# Shaping a nanobody interface against a DUF2251 domain

The starting design is a 115-residue nanobody (VHH) with no well-defined position on its target, a DUF2251 domain-containing protein from *Undibacterium*. All structures and outcomes here reflect a computed view of the interface, and none is a laboratory measurement.

Target sequence, which may be one domain of the protein: MNEPLFLTEYHATSHRNVVVVDEGSSVWCYLTEPNGDNPIADCWLLNTIEAPENLDDFGSSESAPPATRRYVSDAAKRALPSEESIKFLWSKDGESVAVYIGQELLGFIAHNIPRGFSTNLREEGPFGSPLDRELFSMLFM

Starting nanobody: QVQLVESGGALVQPGGSLRLSCAASGFTVSSAIQRWYRQAPGKEREWVAGMSSDGDAKSYEDSVKGRFTISRDDARNTVYLQMNSLKPEDTAVYYCNVRNIKSYWGQGTQVTVSS

Backbone model:
């Protein structure tokens, strides 16, 4: 059964929310401003369809697009995750957040950078940057 | 109804400057992440610049860093792209995008850099 994925978590120190949303063909997360719903950054996490060659069929959609084939690794496509499998790791100040499915890190947002870092992107582009392990260690460890 | 209207595209010579505007109605640009994209003939649409909803964080594609500046005027509900030191490879249709959980696009404005 396909259930809509719309998962939020609040951090009491920063007063920010992280939001994970099924966009139809992809799953993205968003980090909000303090005490509000406005996103300051987004992070592509995965596709639920095979990566398209281009976005011609998605240009008029209000939904966030899937990442295209040029930018993704083979592991980018996967089944829509259950809410129970999704876990968040916040930096100590609550200004940055990482998203896991099970034990697998999918991506993270640093609040001062409006584009996320994703494990399954292989080059910087319209969907964000590849995972930056050094930055991850600085923010979350 | 949300509407984004880009303007300011023109034919300019290499080394010239342009300022693109993206006027929004039905949507407050400061409630979303603002971005500029471009698409050259026969190429994929590519990201150019982005700015956080609060305006504090800006980022740019490597080939435009130092030449292009994203900004906005909240009173006019308008996003800008200042483009300096233009090169022929900057020739493209430029699109404004604003994004929260919903994503909205303008119809684009043509920039042509040619001698």

Residues are numbered sequentially along each chain, not by an antibody numbering scheme. Every change is made in the nanobody, and target residues are always identified as such. Each variant is compared with the parent sequence, meaning the best design up to that point.

## The three binding loops

The first variant, D54N, replaces an aspartate in CDR2 with its neutral amide. Because the starting design cannot be placed reliably, D54 has no assignable partner. The variant is predicted to bind worse and is set aside. Its position on the target is also uncertain, so no contact explains the result.

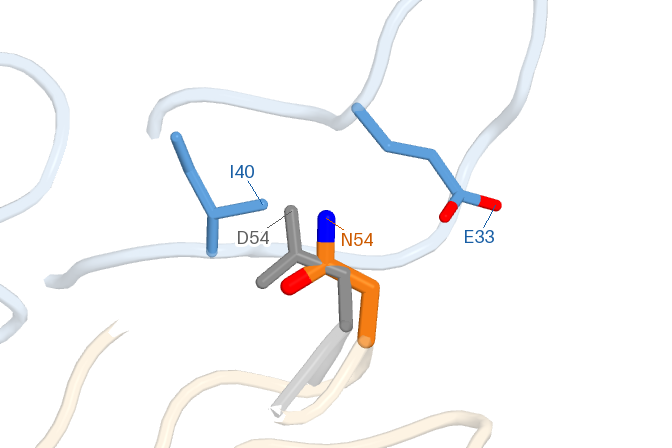
The D54N change near target E33 and I40, with the old side chain in gray, the new one in orange and target residues in blue. Each close-up shows one of several predicted models, with close polar atoms joined by dashes; the text counts only contacts that most of the models share.

Also in CDR2, A57K exchanges a methyl group, whose contacts are undefined, for a long, positively charged side chain. It scores below the parent sequence, and alanine stays. The complex remains unresolved, leaving no way to tell whether size or charge is responsible.

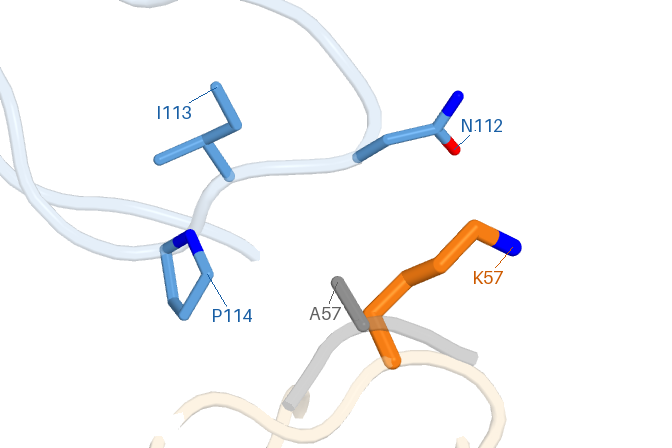
The A57K change, shown with target N112, I113 and P114.

In CDR3, K102 likewise has no established partner. K102R keeps its positive charge but spreads it over a broader guanidinium group. The predicted effect is negative, so lysine is retained. The arginine variant has no dependable binding geometry from which to infer a cause.

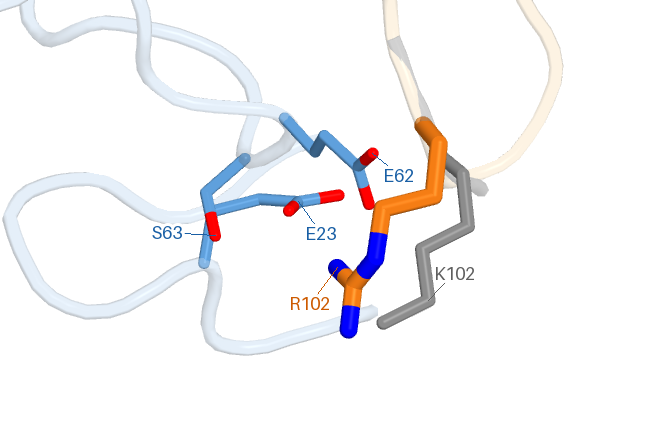
The K102R change, with target E23, E62 and S63.

A32M puts a longer, flexible hydrophobic side chain into CDR1, at another position with unknown contacts. This change is expected to hurt and is dropped. The nanobody still finds no settled orientation, and the reason for the decline is unclear.

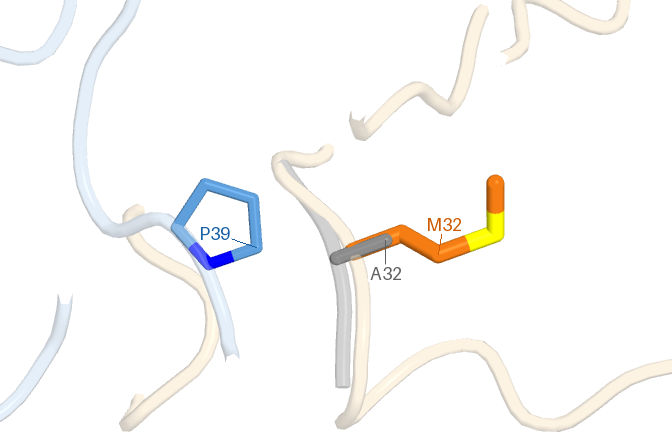
The A32M change beside target P39.

Back in CDR2, S59A removes the hydroxyl from a serine that cannot yet be placed against the target. The variant is predicted to bind better and becomes the parent sequence. The nanobody now adopts a defined position, with A59 resting against target P114. A methyl group suits the nonpolar ring of proline, and it may help by making this contact without burying a polar group.

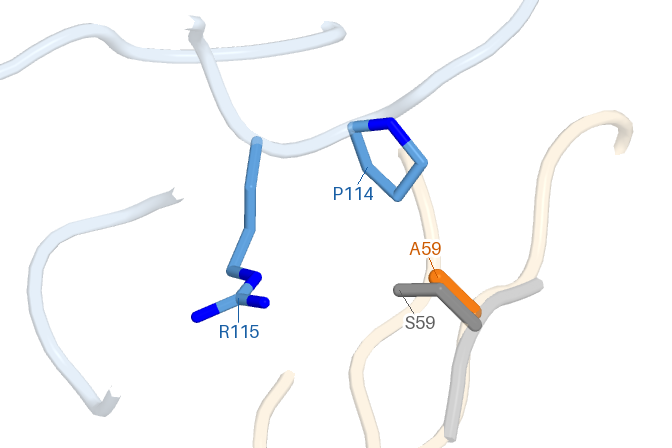
The S59A change, with target P114 and R115.

## CDR3 at the target's strands

In the new parent sequence, R99 of CDR3 lies against target W28, Y30 and A64. It also forms a hydrogen bond to target Y30 and a salt bridge with target D42. R99N substitutes a much shorter, neutral side chain. The change is predicted to improve binding and is carried forward.

N99 hydrogen-bonds to target D42, preserving a polar link to that carboxylate. One interpretation is that asparagine fits the space more easily and gives up less flexibility on binding. The many contacts of a large residue do not guarantee that it is the best occupant of a site.

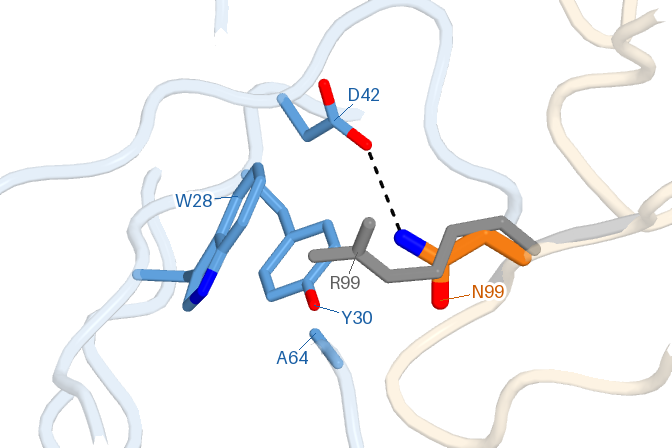
The R99N change among target W28, Y30, D42 and A64.

## CDR2 and the target's loops

A57 of CDR2 now sits against target N112. A57W replaces its methyl group with a bulky indole ring. This variant scores far below the parent sequence and is discarded. The nanobody can no longer be placed with confidence, which suggests that the ring does not fit beside this target loop.

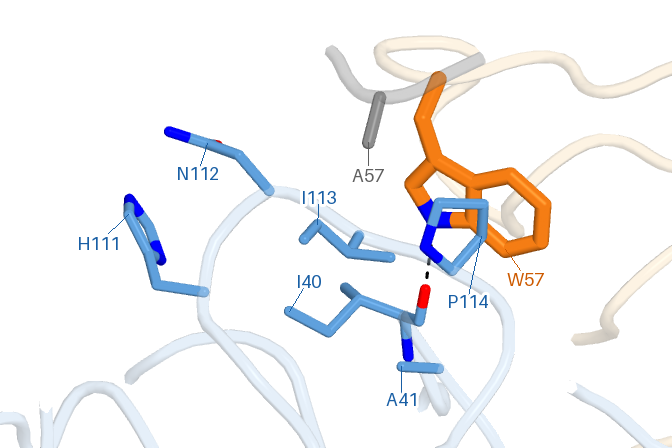
The A57W change, with target I40, A41 and H111 through P114.

A57G instead removes the methyl group from the alanine that meets target N112. The predicted effect is positive, and glycine joins the parent sequence. G57 only grazes target N112 and P114, so added packing does not explain the gain. Glycine may let the loop approach more closely or adopt a more comfortable backbone shape. A preference for minimal bulk fits the tryptophan result and also the lysine result, although lysine was tested before the complex had a defined geometry.

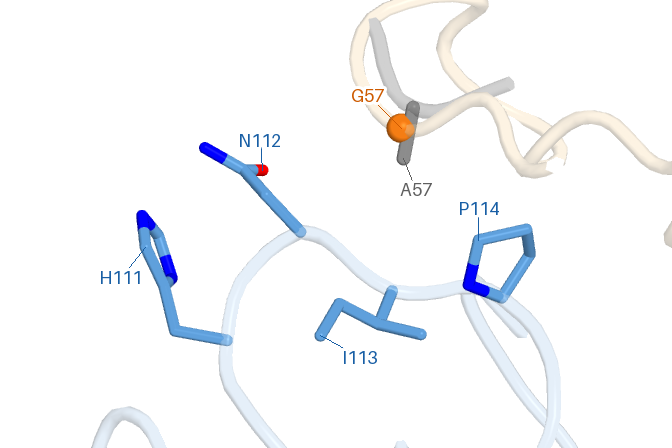
The A57G change beside target H111, N112, I113 and P114.

Elsewhere in CDR2, S53 leans on target N38, and both its backbone and its hydroxyl hydrogen-bond to the backbone of target P39. S53G deletes the side chain. The variant is predicted to bind far worse and is not kept.

G53 makes only a glancing contact with target P39, and the nanobody's framework residue E44 loses its hydrogen bond to target T68. The serine probably helps to anchor the loop, with consequences for how the whole nanobody sits. Glycine can thus have opposite effects at nearby positions in one loop.

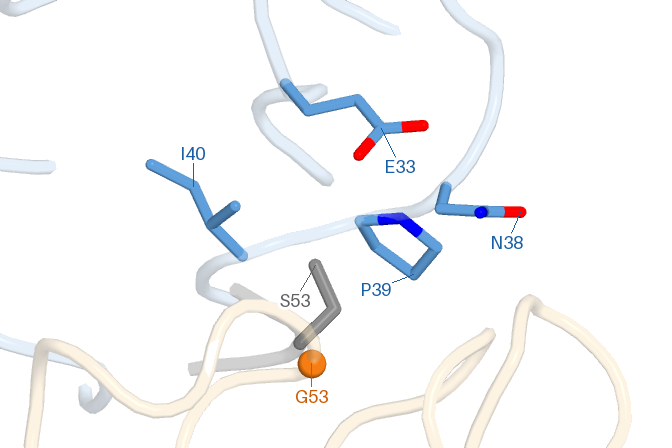
The S53G change, with target E33, N38, P39 and I40.

S53Y alters the same serine beside target N38 and P39, keeping a hydroxyl but moving it to the end of an aromatic ring. It is predicted to impair binding severely, so serine stays. No reliable arrangement of the complex remains. Together with the glycine variant, this suggests that the site needs a small side chain with a hydrogen-bonding group close to the backbone.

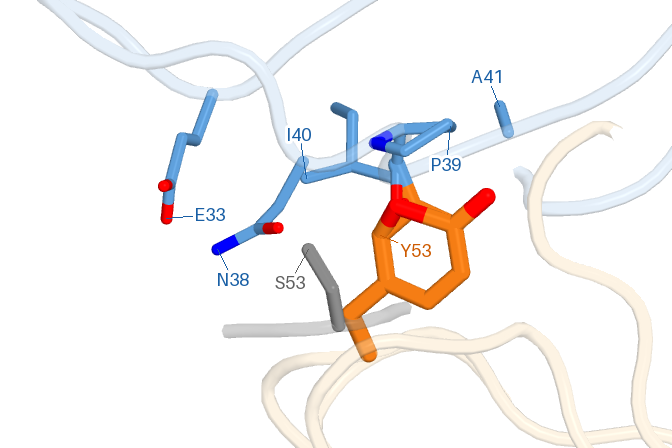
The S53Y change, with target E33 and N38 through A41.

## CDR3 and CDR1 against the target's loops

S103 of CDR3 meets target E62 through a hydrogen bond between their backbones. S103Y introduces an aromatic ring here. The variant scores above the parent sequence and replaces it.

Y103 keeps the backbone bond and lies along target E62, S63, A64 and P65. Some contacts disappear elsewhere: nanobody R35 loses its hydrogen bond to the backbone of target P114, and nanobody S53 loses its packing against target N38 and its backbone pairing with target P39. The surface covered by the ring apparently outweighs these losses. Unlike S53, S103 was using only its backbone, which probably left its side chain free to grow.

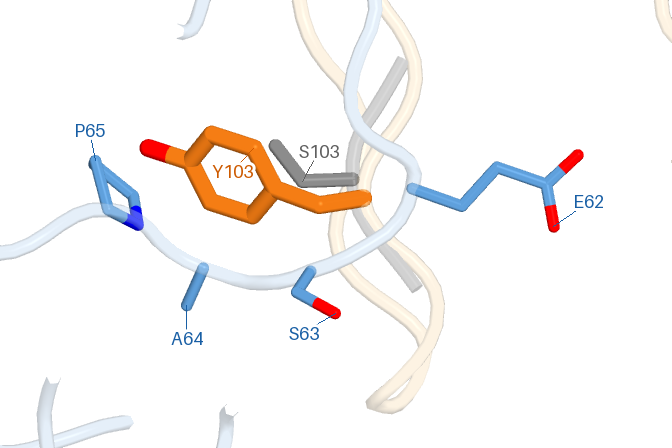
The S103Y change along target E62, S63, A64 and P65.

In CDR1, S31 makes only slight contact with target N38 and P39. S31G removes its side chain. The change is expected to hurt and is left behind. G31 brushes the same residues, so the contacts offer no explanation, though a more flexible loop could be costlier to order on binding.

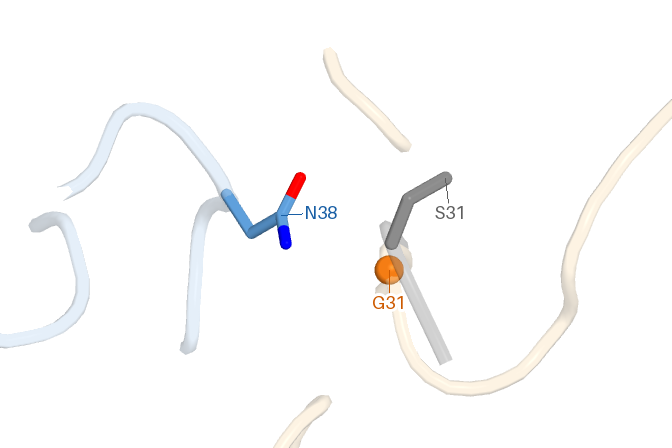
The S31G change near target N38.

Y104 of CDR3 rests against target E62. Y104V trades its ring for a short, branched side chain. This variant is predicted to bind worse, and tyrosine is retained. V104 has no persistent contact with the target. Nanobody K102 gains packing against target E62, but nanobody I101 loses its contacts with target V21 and Y30. The tyrosine may therefore support the shape of CDR3 as well as touching the target itself.

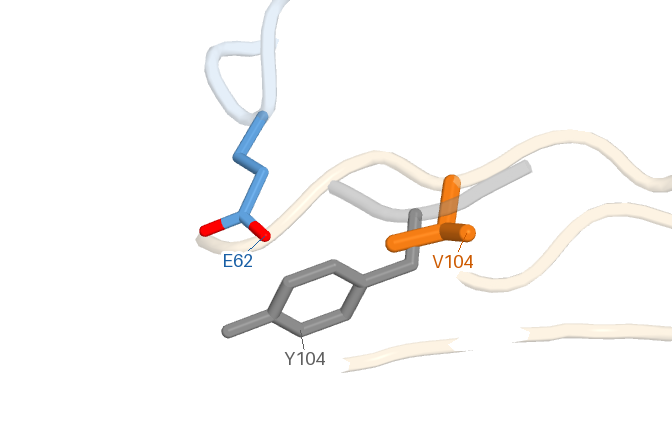
The Y104V change beside target E62.

## Around target P114, E62 and D42

A59S/Y103D alters two loops together. In the parent sequence, A59 touches target P114, while Y103 pairs with the backbone of target E62 and covers the target stretch from E62 to P65. The predicted effect is strongly negative, and neither change is kept.

S59 still touches target P114. D103 preserves the backbone bond, but its packing shrinks to target A64. Nanobody N99 loses contact with target Y30, while nanobody R35 regains its hydrogen bond to the backbone of target P114. Losing the ring and placing a negative charge near target E62 are plausible costs. However, A59S also reverses an earlier favorable change, so the decline cannot be assigned to either position alone.

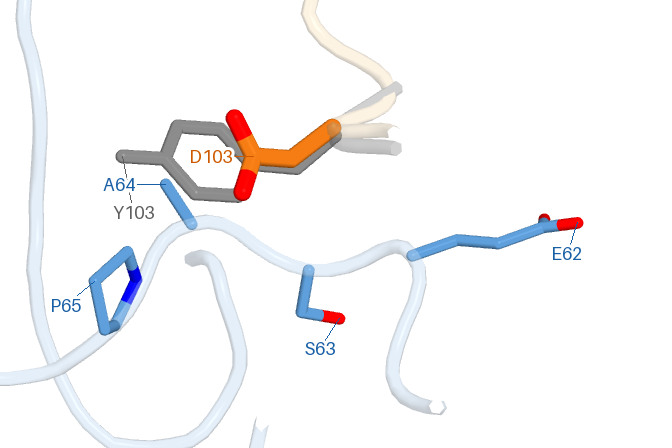
The Y103D change, with target E62, S63, A64 and P65.

R35K/K58I combines changes in CDR1 and CDR2. R35 forms a salt bridge with target D42, and K58 only skims target N112 and P114. The pair is predicted to improve binding, and both changes are carried forward.

K35 maintains the salt bridge, and I58 touches the target as lightly as its predecessor did. The new contacts arise elsewhere in CDR2: S53 hydrogen-bonds to target E33 and again rests against target N38, and the backbone of D54 also hydrogen-bonds to target E33. The loop seems to settle into a better position, but which change allows this is unknown because neither is tested alone.

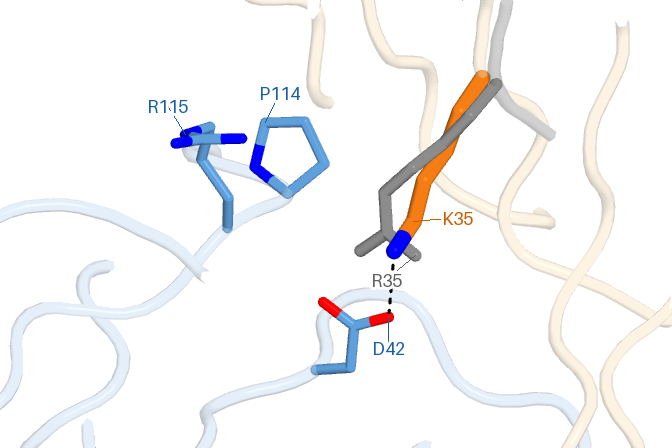
The R35K change, with target D42, P114 and R115.

## The assembled interface

The best design overall carries R35K/G57/K58I/S59A/R99N/S103Y, with G57 coming from A57G. It is predicted to bind far better than the starting design, and its modelled interface is well defined.

Final nanobody: QVQLVESGGALVQPGGSLRLSCAASGFTVSSAIQKWYRQAPGKEREWVAGMSSDGDGIAYEDSVKGRFTISRDDARNTVYLQMNSLKPEDTAVYYCNVNNIKYYWGQGTQVTVSS

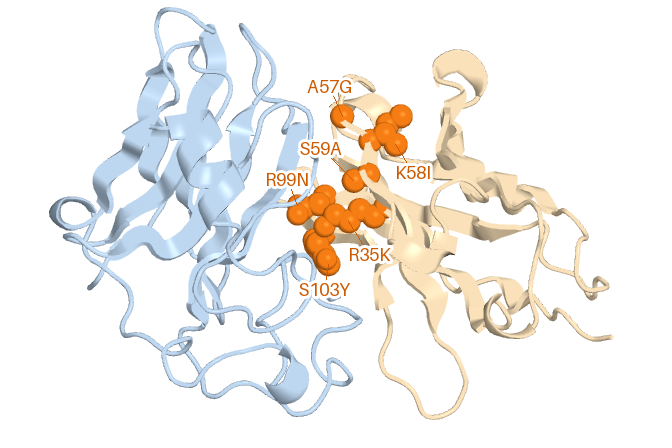
The whole final complex, with the target in pale blue, the nanobody in pale orange and the side chains that differ from the start as orange spheres.

## What this target wants from a binder

At the target's strands, the predictions favor polar partners for target D42: a salt bridge from nanobody K35 and a hydrogen bond from the compact N99. Hydrophobic contacts accompany them, with nanobody I33 along target P39 through D42 and nanobody I101 against target V21 and Y30. The framework adds Y37 against target P126 and W47 against target R115. These isoleucines and framework residues were never varied, so their importance is inferred from the modelled structure alone.

In CDR2, the predictions favor small residues with distinct roles: serine at 53 to hydrogen-bond with target E33 and the backbone of target P39, glycine at 57 beside target N112, and alanine at 59 against target P114. In CDR3, they favor aromatic surface, with Y103 along target S63 through P65 and Y104 against target E62. That glutamate also pairs with the backbone of nanobody Y103 and forms a salt bridge with nanobody K102.

The predictions argue most strongly against bulky rings at nanobody positions 53 and 57, against removing the S53 side chain, and against combining serine at 59 with aspartate at 103. They also disfavor valine at 104 and glycine at 31. Overall, they favor a compact CDR2, well-placed partners for the target's acidic residues, and tyrosines in CDR3 to cover the target loop from E62 to P65.